Engineer: The binder covers a mostly helical face of an acyl carrier protein from Micromonosporaceae, where small and hydrophobic side chains lie beside a run of glutamates.

The target is MTADAIPPTEDIQQWLTERVAHYLDRAIADIEPDVPLAEYGVDSVYVASVFGEAEERYGVRLEPATAWDHPTVEALSKHLHSLLVLPAAPAEVPVGRAPE

The starting design, a minibinder, is SRRRRLRERLEEIREEMAREFEEEFGRAPERERFVPKFFLETVESIIRAGPERRRRGIEFAFELLRAARKDFPSFPDFVEERHPEALEVLRELQ

This is the structural model for those sequences.
Amino acid sequence: MTADAIPPTEDIQQWLTERVAHYLDRAIADIEPDVPLAEYGVDSVYVASVFGEAEERYGVRLEPATAWDHPTVEALSKHLHSLLVLPAAPAEVPVGRAPE
Amino acid sequence: SRRRRLRERLEEIREEMAREFEEEFGRAPERERFVPKFFLETVESIIRAGPERRRRGIEFAFELLRAARKDFPSFPDFVEERHPEALEVLRELQ
Repeated sequence: MTADAIPPTEDIQQWLTERVAHYLDRAIADIEPDVPLAEYGVDSVYVASVFGEAEERYGVRLEPATAWDHPTVEALSKHLHSLLVLPAAPAEVPVGRAPE
Repeated sequence: SRRRRLRERLEEIREEMAREFEEEFGRAPERERFVPKFFLETVESIIRAGPERRRRGIEFAFELLRAARKDFPSFPDFVEERHPEALEVLRELQ
């Protein structure tokens, strides 16, 4: 995936929401982004399926620990986005430099 | 140590499972392909993990086999028939 093809986190979140809703046979609106997936009855087979689809769609590898470290659609979306960008130093460099 | 030997044995078994799962399930559709792959990745993570992450990974590995039995029993059946030692090693590492 090239840099100009990296989807924003919001697009990833929408896609994940759609897949979770699909597996649960629920409306997309019923899936809240900050609710742990286990509360919807998502089991590990569903997790394996969602992860497999995400890996194929985005070209990434998802560690299984991701399932318990990032248990909501919102957290998973942020994690997926972070995998698509280059490994980064802290978010921003301060604007000013110390004068010499 | 006994724990190091168990991890080494699990790695040998994981390599054998990887070849067999690819042969048996590698051309399967969607979930039937994804679940064996995810199980293997979980075992790999267990081998590398420290104690707390290993315990959680082992719990997850058994949960995956249990959940699969409902709609994809051929996978847990395959593991139990072909790799019972893998399951024993995971229990002993737990």

How do they meet?

Analyst: All structures and binding changes here are computed, and none is confirmed by measurement. The binder's helix 2 runs along the target's stretch from V45 to P64, including the acidic E53, E55 and E56. Its helix 3 covers the target's D43, S44, W68 and D69. Each variant is compared with its parent, the best design so far.

Engineer: Take F38->Y/L64->K. The binder's F38, in helix 2, packs against target V47, A48, F51 and P64, and its L64, in helix 3, against S44 and V45. Does this reduce predicted affinity?

Analyst: Yes, sharply, and no reliable pose emerges. Putting a hydroxyl and a charge into largely nonpolar contacts may be costly, but either change could be responsible.

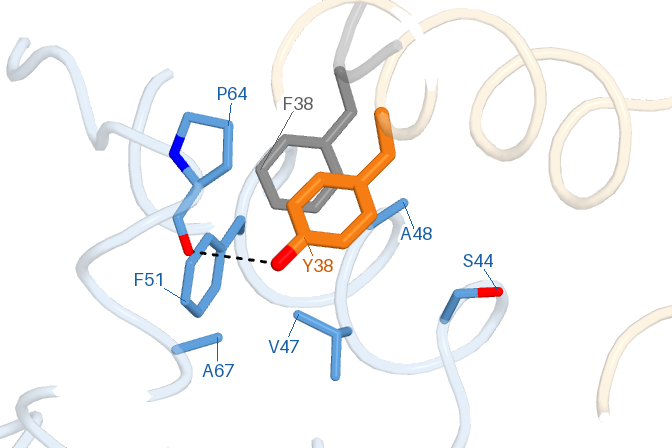
Binder F38->Y beside target V47, A48, F51 and P64, with the old side chain gray, the new one orange and target residues blue. Each close-up shows one of several predicted models, with close polar atoms joined by dashes; the text counts only contacts that most of the models share.

Engineer: In R33->H/L64->Y, the binder's R33, in helix 2, starts out salt-bridged to target E56, and L64 rests on S44 and V45. Is predicted binding up, down or flat?

Analyst: Far down, again without a trustworthy pose. Histidine is mostly uncharged and tyrosine may be too bulky, though their effects cannot be separated.

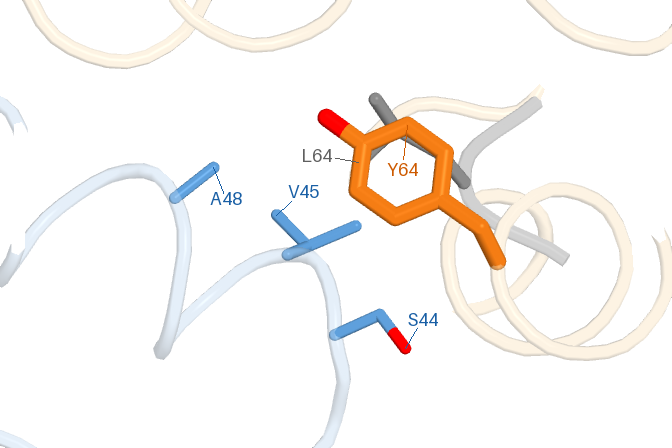
Binder L64->Y with target S44, V45 and A48.

Engineer: L64->I alone alters that same contact with target S44 and V45. How is the computed favourability of binding affected?

Analyst: It drops steeply. The pose shifts, I64 lands on the target's P64, and binder R33 and K37 lose their salt bridges to E56 and E55. Isoleucine branches close to the backbone, which may disturb this parent's fit.

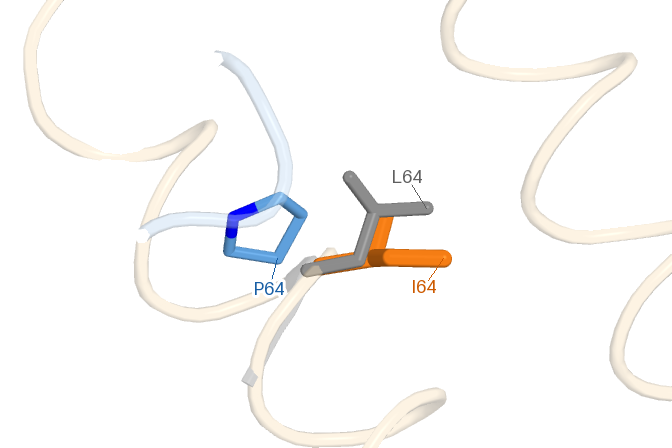
Binder L64->I near target P64, with the old binder laid onto the new pose.

Engineer: E30->R/E41->R reverses two charges in helix 2. Binder E30 sits near target E53, while E41 lies near E55, salt-bridges R61 and touches P64. Is this variant predicted to retain less affinity than the parent?

Analyst: No, it holds more and becomes the parent. R30 pairs with target E56. R41 pairs with E55, hydrogen-bonds to the L62 backbone and packs against R61 and P64, despite sharing R61's charge. Turning repulsion from the glutamates into attraction probably helps.

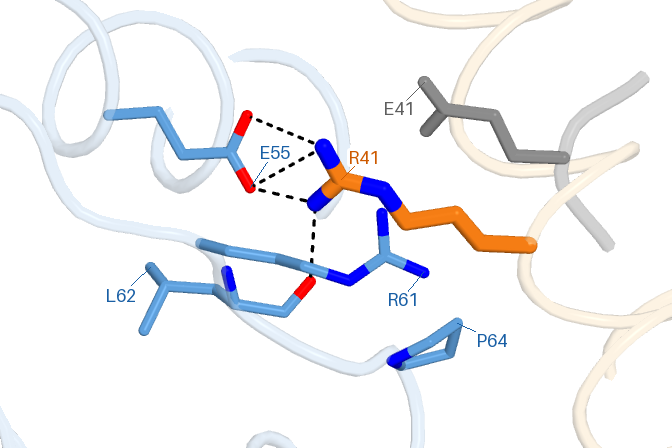
Binder E41->R among target E55, R61, L62 and P64.

Engineer: R41->E puts glutamate back where the binder's arginine meets target E55 and L62, keeping R30. Is it a stronger binder in the predictions?

Analyst: No, weaker. E41 regains its salt bridge to target R61, but faces E55 again and loses the backbone hydrogen bond. That isolates a contribution from R41 and suggests E55 is the more useful partner.

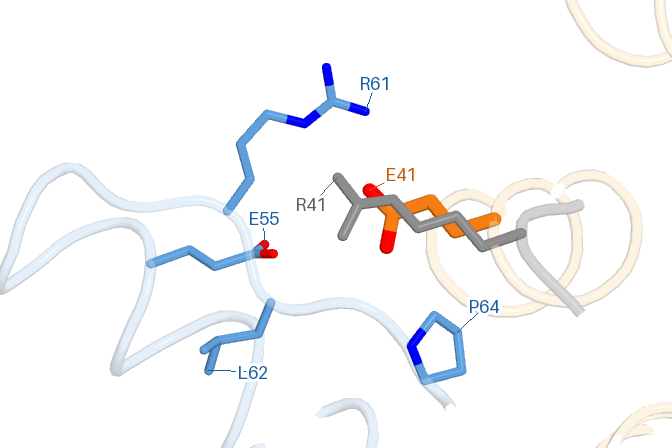
Binder R41->E among target E55, R61, L62 and P64.

Engineer: With A67->D, a helix 3 alanine touching target D43 and V45 becomes acidic. Would it be expected to bind better or worse than the parent?

Analyst: Better, and it is carried forward. D67 hydrogen-bonds to both the side chain and backbone of target S44. That serine sits at the start of a helix, where exposed backbone NH groups welcome a carboxylate, which plausibly outweighs repulsion from D43.

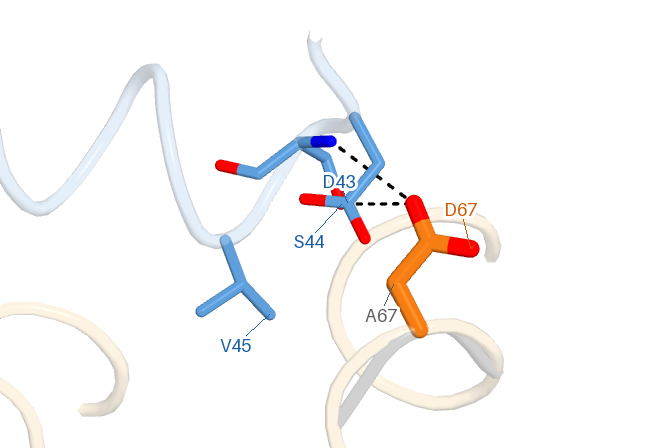
Binder A67->D beside target D43, S44 and V45.

Engineer: Now F34->D/R56->K. The binder's F34, in helix 2, lies across target S49, G52, E53 and E56, and its R56, in helix 3, rests on W68. Does predicted affinity fall?

Analyst: No, it stays about level, so the parent stands. K56 still lies on the tryptophan, as a long basic side chain can. D34 only grazes the target, and binder R33 loses its bridge to E56. The contacts do not explain why this costs so little.

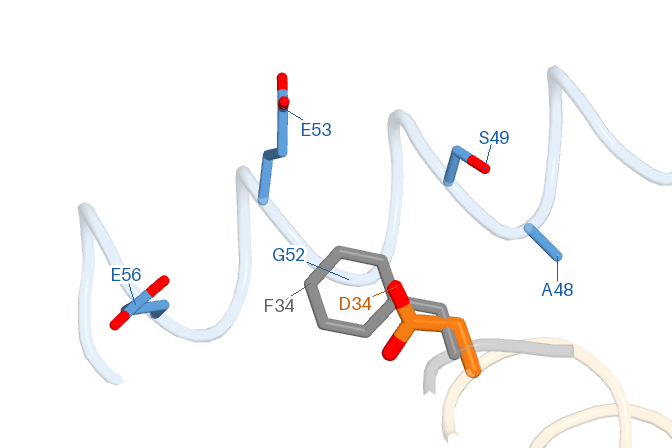
Binder F34->D with target A48, S49, G52, E53 and E56.

Engineer: In F38->A/R41->E, binder F38 currently contacts target A48, F51, E55 and L62, and R41 bridges to E55. Up, down or flat in the predictions?

Analyst: Down. A38 reaches only A48, and E41 is left near the like charge of E55. Losing the ring may hurt, but R41->E already weakens predicted binding alone, so the alanine's share is unknown.

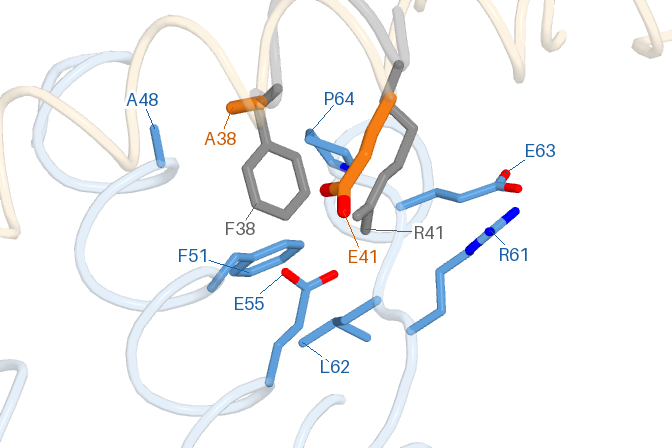
Binder F38->A/R41->E with target A48, F51, E55, R61, L62 and P64.

Engineer: E63->H/A68->G changes helix 3, where binder E63 has a backbone hydrogen bond with target S44 and A68 just brushes V45. What happens to the computed favourability of binding?

Analyst: It is essentially unaffected. H63 keeps the bond and G68 still brushes V45. Presumably neither original side chain contributes much.

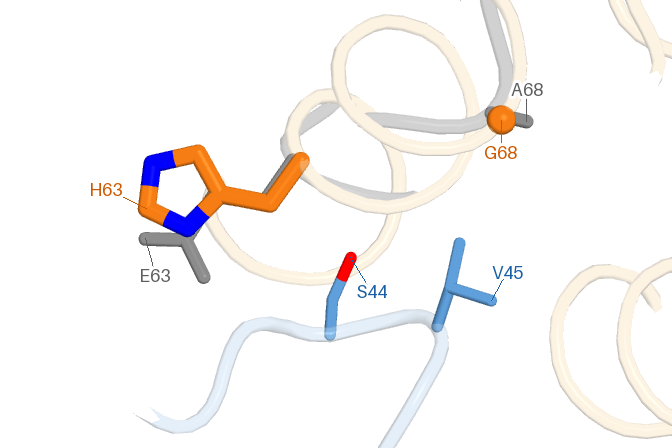
Binder E63->H/A68->G near target S44 and V45.

Engineer: F34->D by itself removes the binder's ring from target S49, G52, E53 and E56. Does it retain less predicted affinity?

Analyst: No, about the same. D34 touches A48, while binder R30 and R33 lose salt bridges to E53 and E56. Both the ring and those bridges seem dispensable in this parent, for reasons the contacts leave unclear.

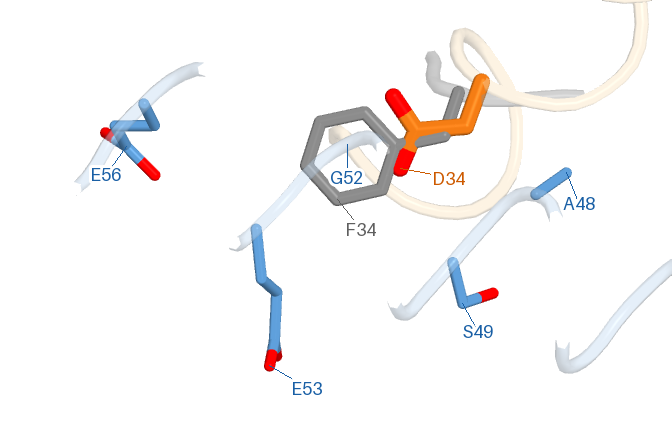
Binder F34->D alone, with target A48, S49, G52, E53 and E56.

Engineer: Consider R31->S/R41->F. Binder R31, in helix 2, leans on target V45, and R41 engages E55, R61, L62 and P64. Is the modelled binding stronger?

Analyst: No, weaker. S31 hardly reaches S49, F41 packs only against R61, and binder K37 loses its bridge to E55. A ring cannot replace arginine's charge or hydrogen bonding, a likely cause, although S31 may contribute.

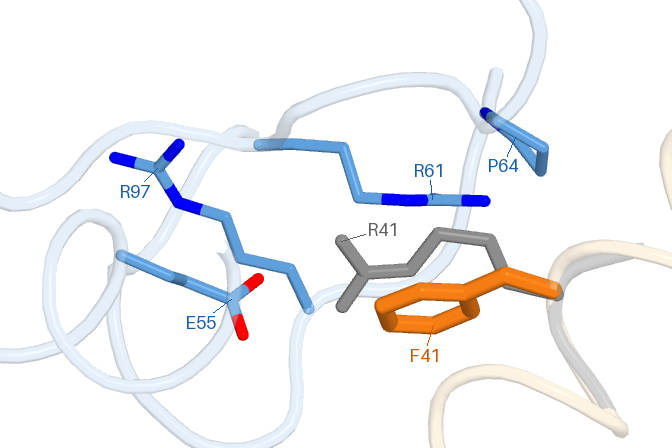
Binder R41->F near target E55, R61 and P64, with the old binder laid onto the new pose.

Engineer: L64->F enlarges a binder residue that now packs against target S44 and has a backbone hydrogen bond with it. Is it predicted to bind better or worse?

Analyst: Worse. F64 spreads over S44, V45 and A48, but the backbone bonds from binder positions 63 and 64 disappear, and binder R31 and V35 leave V45. The ring probably props the surfaces apart.

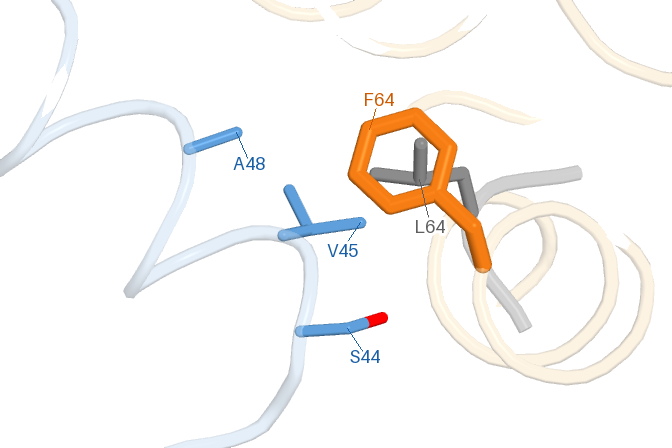
Binder L64->F with target S44, V45 and A48.

Engineer: L64->I/A68->I puts isoleucines where binder L64 meets target S44 and A68 skims V45. Does that lower predicted affinity?

Analyst: Yes, greatly. I64 keeps the backbone bond and I68 presses on V45, while binder R31 loses V45, R30 its bridge to E56, and F38 its contact with E55. Crowding near V45 may unsettle helix 2.

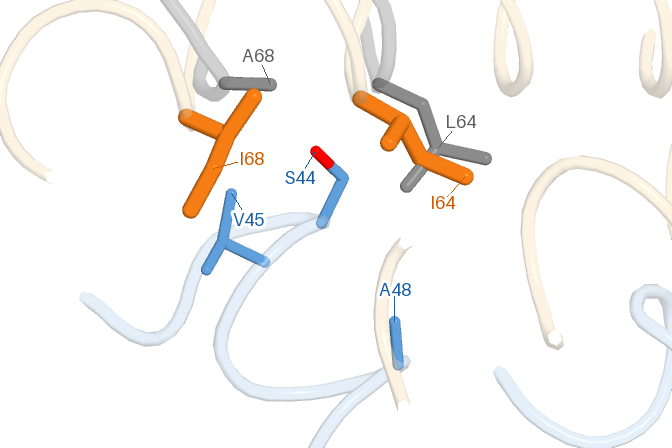
Binder L64->I/A68->I with target S44, V45 and A48.

Engineer: And L64->I alone in the current parent, replacing the leucine against target S44: is predicted binding up, down or flat?

Analyst: Flat, so the leucine stays. I64 keeps the backbone bond, and binder F38 trades E55 for V47 and P64. This points to I68, alone or with I64, as the previous variant's problem. The same change is very costly in the starting design, so perhaps the added arginines and D67 steady the pose.

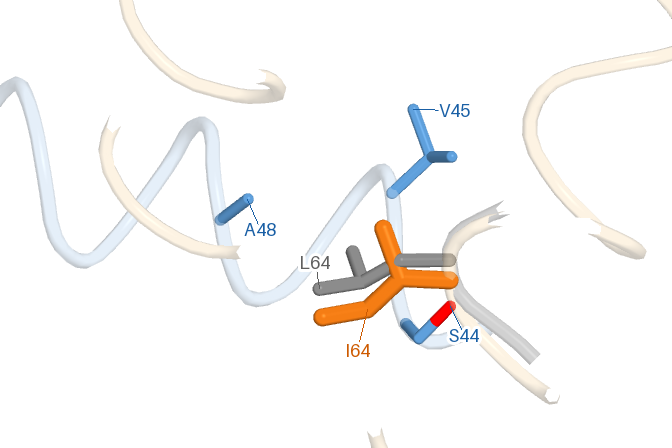
Binder L64->I with target S44, V45 and A48.

Engineer: L64->R brings a long, charged binder side chain to that contact with target S44. How does the computed favourability of binding respond?

Analyst: It goes down. R64 makes only glancing contact with S44, and positions 63 and 64 both lose their backbone bonds to it. As with phenylalanine, a larger residue seems to prevent close approach.

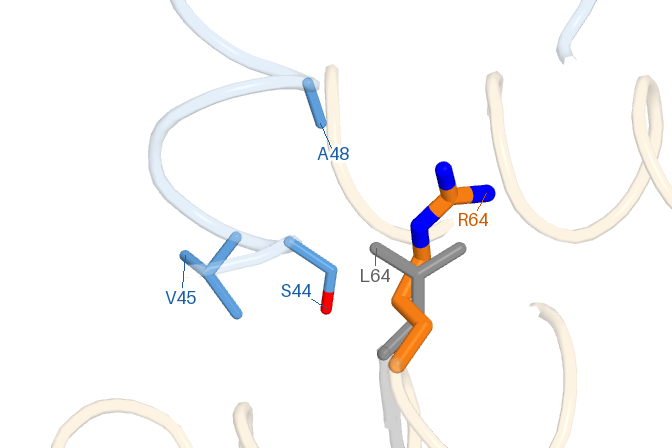
Binder L64->R with target S44, V45 and A48.

Engineer: In R31->K/E63->L, binder R31 starts against target V45, and E63 bonds to S44 through backbone. Is less affinity retained in the predictions?

Analyst: No, about the same. L63 keeps the bond, again suggesting the side chain matters little there. K31 only brushes V45 and S49, and binder R30 loses its bridge to E56 at no evident cost.

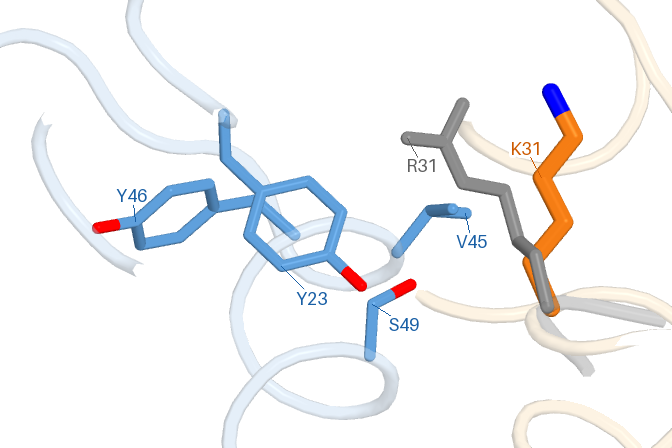
Binder R31->K near target Y23, V45, Y46 and S49.

Engineer: Which design comes out best overall?

Analyst: The one carrying E30->R/E41->R/A67->D, predicted to bind far better than the start, with a confidently modelled interface.

Its sequence is SRRRRLRERLEEIREEMAREFEEEFGRAPRRERFVPKFFLRTVESIIRAGPERRRRGIEFAFELLRDARKDFPSFPDFVEERHPEALEVLRELQ

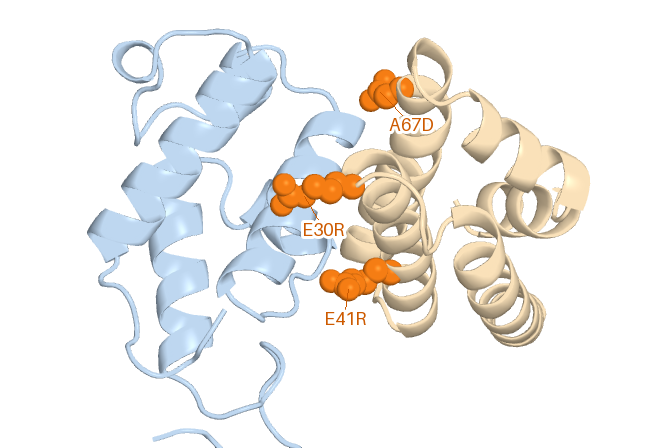
The final complex, target pale blue and binder pale orange, with side chains that differ from the start as orange spheres.

Engineer: What does this target want from a binder?

Analyst: The predictions favor two anchors: arginine at binder position 41, reaching target E55 and the L62 backbone, and aspartate at 67, hydrogen-bonding to S44. They also favor a compact aliphatic residue at 64, with leucine safer than isoleucine, and a small one at 68.

Binder R30 suits the target's E53 and E56, though its own benefit is never isolated. F38 against target F51 is sensible to keep, but it is only ever changed alongside another residue. Binder positions 34 and 63 look tolerant, and lysine appears acceptable at 31 and 56.

The predictions argue against glutamate at 41, aromatic or long charged side chains at 64, and paired isoleucines at 64 and 68. Around target S44 and V45, they favor close approach and hydrogen bonding over extra bulk.